Side-chain edits to a minibinder against an HPr domain-containing protein

This site on an HPr domain-containing protein from Eubacteriales poses a mixed chemical problem. An exposed strand edge offers backbone hydrogen bonds, while the helical surface beside it presents aliphatic and aromatic side chains. A binder has to cover the nonpolar patch and also find partners for the polar groups it shields from water.

Target sequence: MITKKMFSTINEIQQIQRLASVCPEPVGIHSEDGSIIIDAKSYIGMYAIDFRRPVCIVTESKEFHEAIRDIGKTITD

Starting binder, 73 residues: NGEDEEEDERLFRRLFRLILRGPSFVYVRMPGASEAEKRRALARAIERMARNMVRRLRRREARRVIRELEAAQ

The predicted pose of the binder on its target:
Amino acid sequence: MITKKMFSTINEIQQIQRLASVCPEPVGIHSEDGSIIIDAKSYIGMYAIDFRRPVCIVTESKEFHEAIRDIGKTITD
Amino acid sequence: NGEDEEEDERLFRRLFRLILRGPSFVYVRMPGASEAEKRRALARAIERMARNMVRRLRRREARRVIRELEAAQ
Repeated sequence: MITKKMFSTINEIQQIQRLASVCPEPVGIHSEDGSIIIDAKSYIGMYAIDFRRPVCIVTESKEFHEAIRDIGKTITD
Repeated sequence: NGEDEEEDERLFRRLFRLILRGPSFVYVRMPGASEAEKRRALARAIERMARNMVRRLRRREARRVIRELEAAQ
């Protein structure tokens, strides 16, 4: 299951990481072209996000996708 | 001022080197790319991490992260 997001602030990224840290399933953040994969549970890794481009939140946790619905801007293309 | 910018650059360089030594946070997936292309992509991602920390964290928090990374080695 994949949700495409545009993040604009560090606060949004920190919210994602906090939710990921309590999620029992793996949570990945993939760059738009897929060349960079970030572990969303990593506090330090989250700073690799490029605020100028959308990213893909990749996890099998439906609960996680629901929890992040209002964090950042969801890209529905 | 210039002293703040100089300190930010020192923090950036230290973060960059520490993160480069421990790459378990970020992975590169570029099928068909040369090793040089993969290294450049990883270096750009690490540079972004360090820059974001310096620009977005307070200096006290950035120094704390540096100490934690140093202790983990």

All structures and binding outcomes described here come from computation, with none measured. In the starting model, a binder loop makes backbone hydrogen bonds from Phe25, Tyr27 and Arg29 to target Asp39, Ile37 and Ser35, respectively. The binder's second helix lies across target Ile44, Tyr47 and Ala48, and its third helix also reaches Ile44. Each step edits the template, meaning the best design so far, and is ranked against it.

1. Met53Tyr puts an aromatic ring in the binder's second helix, where the methionine rests against target Ile44 and Tyr47. The variant ranks lower, and Met53 stays. No reliable bound arrangement is predicted, so there are no new contacts to read. A rigid ring may fit poorly in a space that a flexible chain can follow.

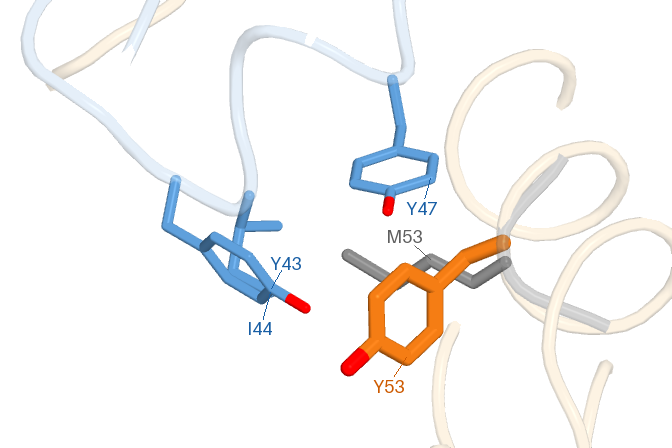
Met53Tyr is shown with the old side chain in gray, the new one in orange, and target Tyr43, Ile44 and Tyr47 in blue. These views use one predicted model apiece and draw its polar contacts as dashes; the text counts only contacts that most of the models share.

2. Leu57Tyr changes a residue in the loop after the binder's second helix, where leucine touches target Tyr47. The ranking is about level, and the template keeps leucine. The tyrosine reaches target Ile10 and Phe51 as well as Tyr47, and binder Arg56 shifts from Ile10 to Phe51. However, binder Asn52 loses its packing against Tyr47 and Met53 loses Ile44, so the gains and losses plausibly cancel.

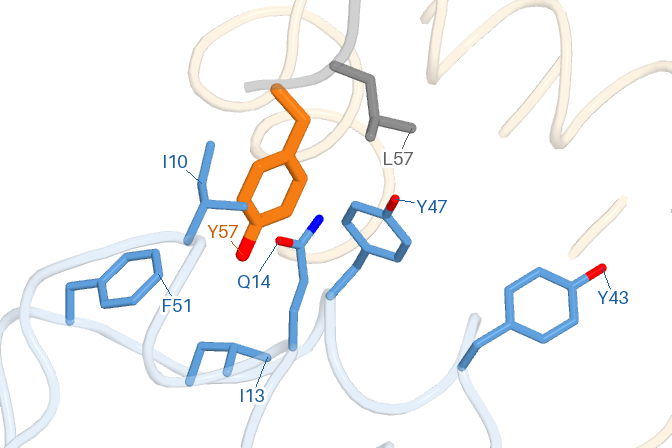
Leu57Tyr is drawn among target residues including Ile10, Tyr43, Tyr47 and Phe51.

3. Met49Gln places an amide in the second helix, replacing a methionine that contacts target Ile44, Tyr47 and Ala48. This design ranks lower and is set aside, with its placement on the target uncertain. Glutamine has roughly the reach of methionine, which suggests that the cost lies in burying a polar group against nonpolar surface.

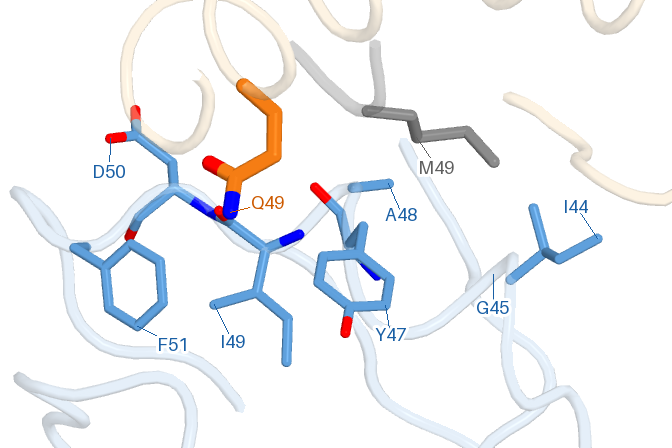
Met49Gln is laid onto the template's pose, near target Ile44, Tyr47 and Ala48.

4. Met49Tyr exchanges the same methionine, on target Ile44, Tyr47 and Ala48, for an aromatic residue. The result ranks below the template, so Met49 remains. The model yields no dependable complex. Tyrosine has ample nonpolar surface, so shape probably matters here along with polarity.

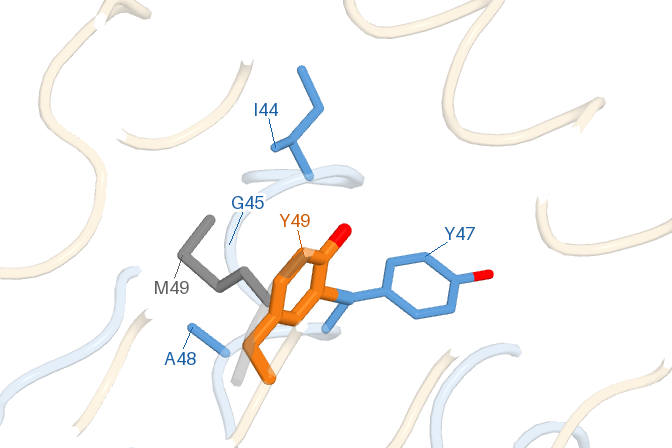
Met49Tyr appears with target Ile44, Gly45, Tyr47 and Ala48.

5. Val65Leu adds a carbon to a third-helix side chain that leans on target Ile44. The rank is essentially unchanged, and valine is retained. Leucine meets target Tyr43 instead, while binder Arg56 gains target Phe51 and binder Arg48 stops packing against target Ala48. The edit seems to move contact around without improving the fit.

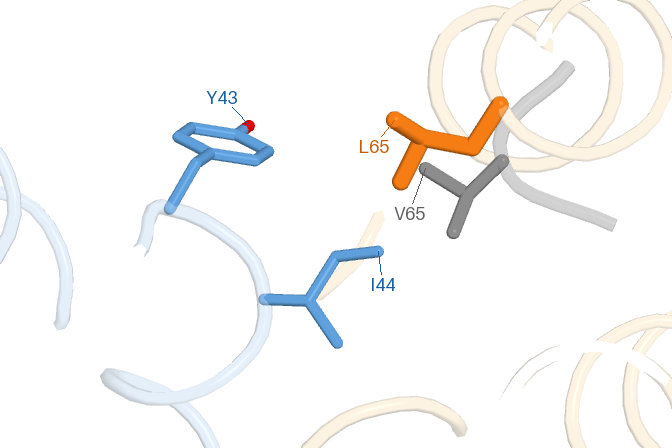
Val65Leu is shown beside target Tyr43 and Ile44.

6. Asn52Trp replaces a second-helix asparagine that hydrogen-bonds to the backbone of target Tyr47 and Ile49 and also lies against Tyr47. It ranks lower and is not kept. No trustworthy binding geometry emerges. The bulky indole probably cannot reproduce the hydrogen bonds that a small amide makes so close to the target's main chain.

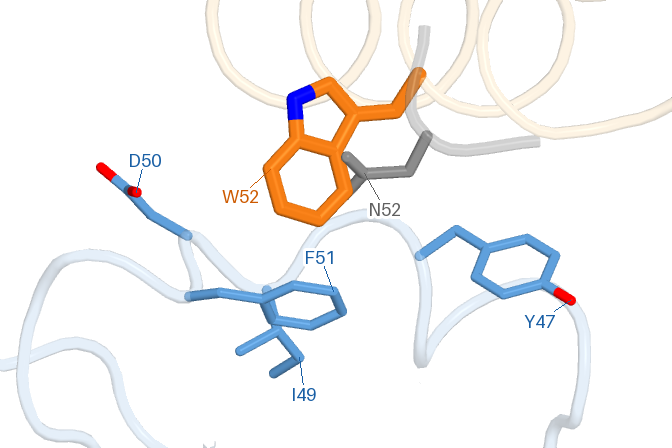
Asn52Trp is drawn with target Tyr47, Ile49, Asp50 and Phe51.

7. Met53Gln trades the methionine on target Ile44 and Tyr47 for a polar chain of similar length. The variant ranks lower, leaving the template as it is. Its bound position is unresolved, but the comparison with step 1 suggests that flexibility alone is insufficient and that the side chain also needs to be nonpolar.

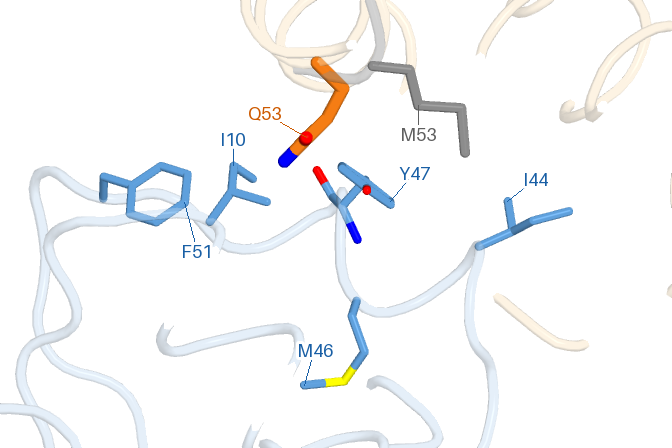
Met53Gln is overlaid on the template's pose, with target Ile44, Met46 and Tyr47 among the residues drawn.

8. Val26Glu introduces a carboxylate into the binder loop that follows the target's strand. The valine only grazes target Ile36, Ile37, Ile38, Gly45 and Ala48. The design ranks far lower and is dropped, with no credible complex predicted. Although its contacts are light, valine faces a largely nonpolar hollow, where a charge would likely lose water without gaining a partner.

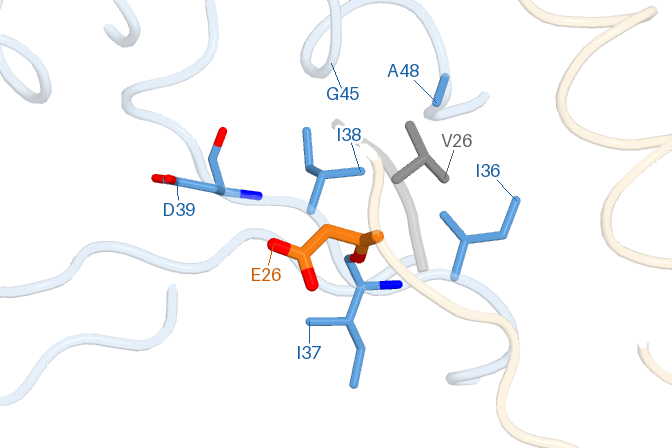
Val26Glu is shown with target Ile36, Ile37, Ile38, Asp39, Gly45 and Ala48.

9. Met53Arg brings a long, positively charged side chain to the position that contacts target Ile44 and Tyr47. It ranks far below the template, which keeps methionine. The prediction cannot place this binder with confidence. The fall is larger than with tyrosine or glutamine, consistent with charge being especially costly to bury on this patch.

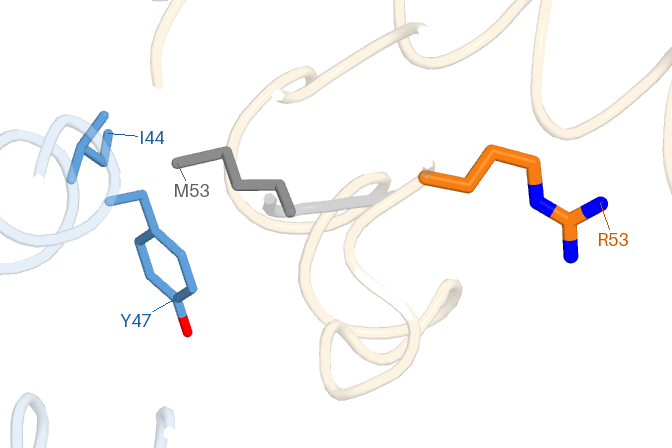
Met53Arg is laid onto the template's pose beside target Ile44 and Tyr47.

10. Leu69Pro alters a third-helix leucine that touches target Ile44. The variant ranks lower, and Leu69 stays. Its docking is uncertain. Proline lacks the backbone NH that a helix uses for hydrogen bonding, so distortion of the binder may matter as much as any lost contact.

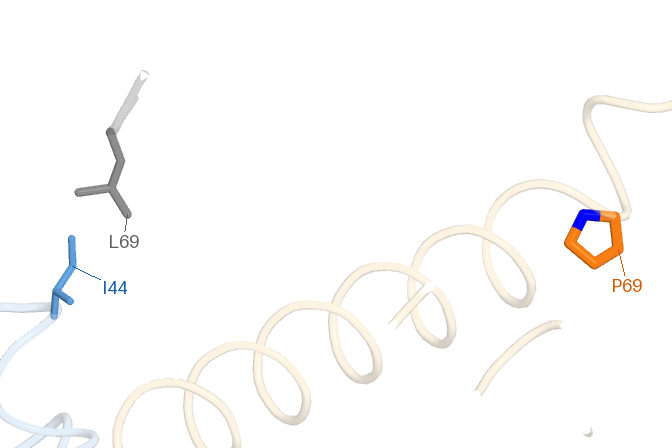
Leu69Pro is superimposed on the template's pose next to target Ile44.

11. Asn52Tyr substitutes a phenol for the amide that bonds to the backbone of target Tyr47 and Ile49. A lower rank follows, and the edit is discarded. No well-defined complex is predicted. As with tryptophan, the likely difficulty is a large ring standing where a short polar group meets the main chain.

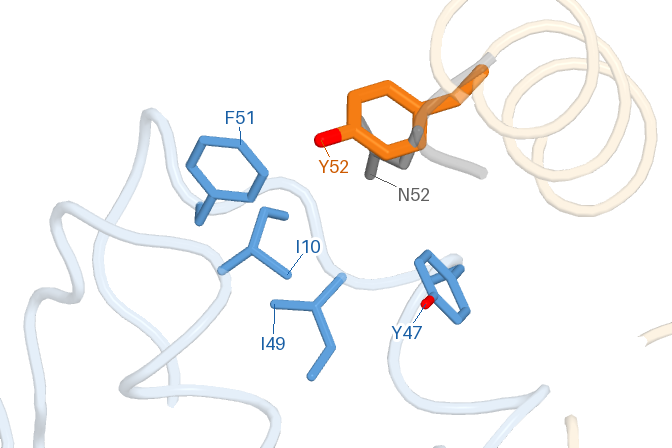
Asn52Tyr appears with target Ile10, Tyr47, Ile49 and Phe51.

12. Arg56Tyr edits the end of the second helix, where arginine lies against target Ile10. This design ranks higher and becomes the template. Tyrosine contacts the same Ile10, so the change brings no new partner. An uncharged ring may simply make a better neighbour for isoleucine than a mobile, charged chain does.

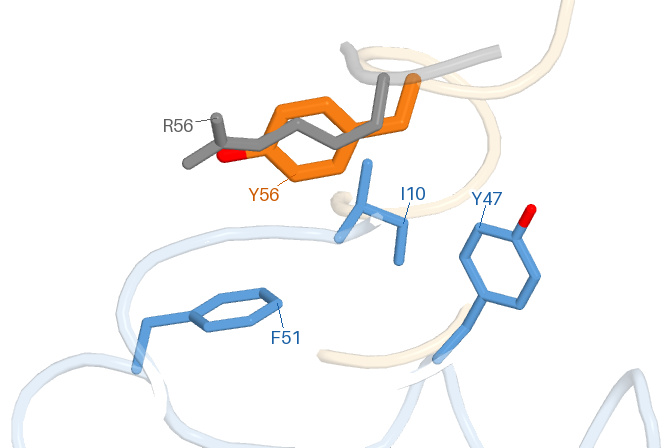
Arg56Tyr is drawn with target Ile10, Tyr47 and Phe51.

13. Asn52Glu, made on the template carrying Tyr56, puts an acid in place of the asparagine bonded to the backbone of target Tyr47 and Ile49. It ranks lower, so Asn52 is kept. The glutamate makes neither hydrogen bond and only brushes Tyr47, and binder Arg48 loses its packing against target Ala48. A carboxylate cannot donate hydrogen bonds to backbone carbonyls, which may explain why polarity alone does not replace the amide.

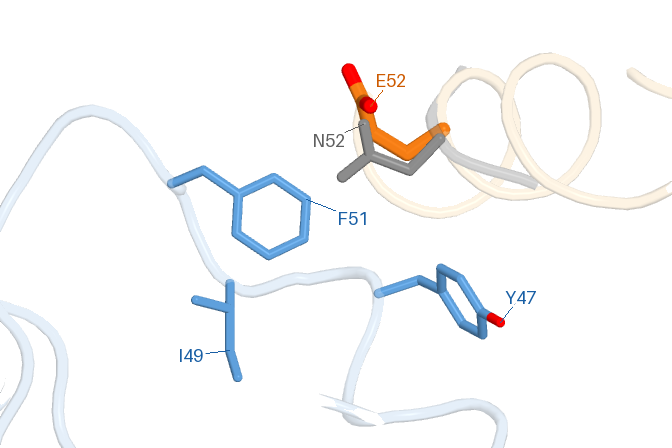
Asn52Glu is shown near target Tyr47, Ile49 and Phe51.

14. Met49Tyr is now made in the presence of Tyr56, with the methionine still contacting target Ile44, Tyr47 and Ala48. The variant ranks far lower and is not carried forward. Once more the bound arrangement is unreliable. The gain at position 56 evidently does not offset what is probably a poor steric fit at position 49.

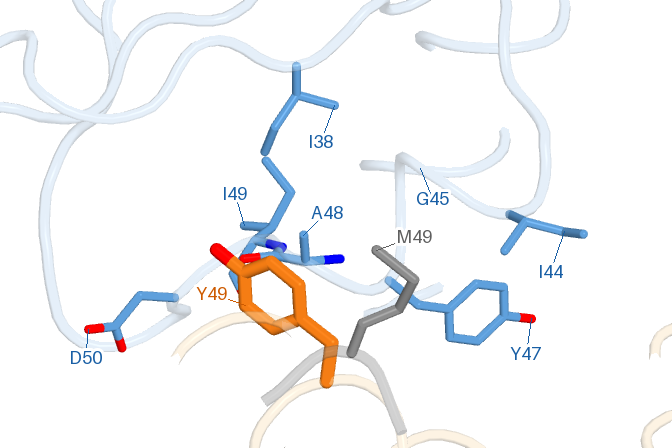
Met49Tyr is overlaid on the template's pose, among target residues including Ile38, Ile44, Tyr47 and Ala48.

15. Tyr27Arg changes a binder loop residue that shares a backbone hydrogen bond with target Ile37 and rests against it. The design ranks far higher and becomes the template, now with Arg27 and Tyr56. Arginine keeps both interactions with Ile37, while binder Phe25 loses its backbone bond to target Asp39 and its contacts with Ser42 and Gly45. These contacts do not explain the gain. Longer-range attraction to acidic target residues is possible, but Arg27 shows no salt bridge.

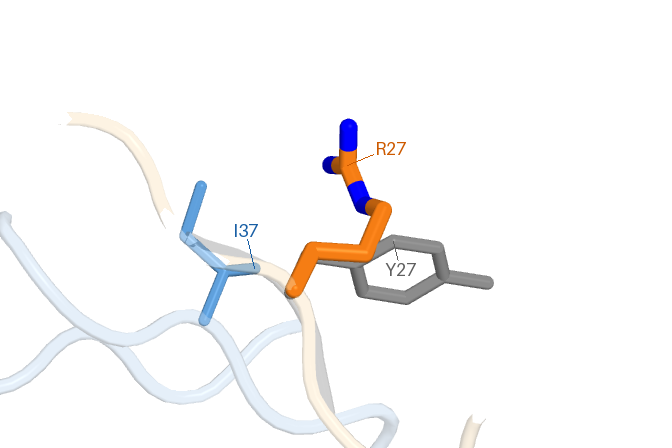
Tyr27Arg is drawn beside target Ile37.

16. Leu57Met gives the binder a longer, unbranched side chain where leucine touches target Tyr47. It ranks higher and joins the template. Methionine spans target Tyr43 and Tyr47, and binder Glu61 gains a hydrogen bond to Tyr43, although binder Leu69 leaves target Ile44. The flexible thioether probably adapts to both rings without disturbing the packing of Asn52 and Met53, as tyrosine does in step 2.

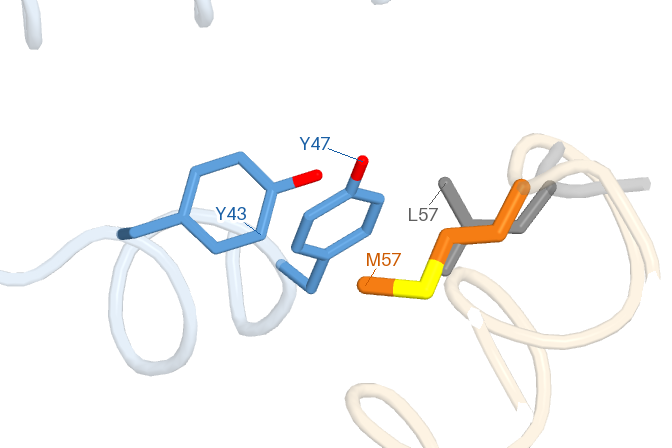
Leu57Met is shown with target Tyr43 and Tyr47.

The best design overall carries Tyr27Arg, Arg56Tyr and Leu57Met. It ranks far higher than the starting binder, and its interface is predicted with confidence.

Final sequence: NGEDEEEDERLFRRLFRLILRGPSFVRVRMPGASEAEKRRALARAIERMARNMVRYMRRREARRVIRELEAAQ

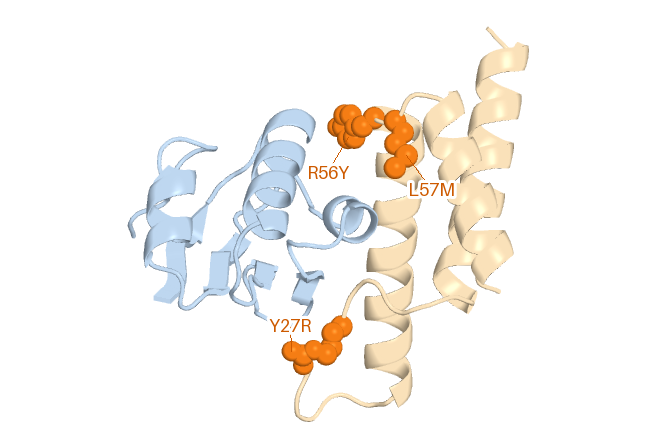
The whole final complex shows the target in pale blue and the binder in pale orange, with side chains that differ from the start as orange spheres.

For this target, the predictions favor flexible, nonpolar side chains over Ile44, Tyr47 and Ala48, supplied by binder Met49 and Met53. Beside them they favor a small amide, Asn52, bonded to the backbone of target Tyr47 and Ile49. Along the strand edge, binder Arg27 and Arg29 pair through their backbones with target Ile37 and Ser35. Arginine is strongly preferred to tyrosine at position 27, and valine to glutamate at position 26.

The rim is more accommodating. Predicted binding benefits from an aromatic ring at binder position 56, which in the final model touches target Ile10 and Phe51, and from methionine at 57 against the two target tyrosines. Binder Arg48 forms a salt bridge with target Asp50, though it also sits near the like charge of target Arg52, and position 65 accepts valine or leucine. The predictions disfavor aromatic rings at binder positions 49, 52 and 53, glutamine at 49 or 53, arginine at 53, glutamate at 26 or 52, and proline at 69 in the third helix.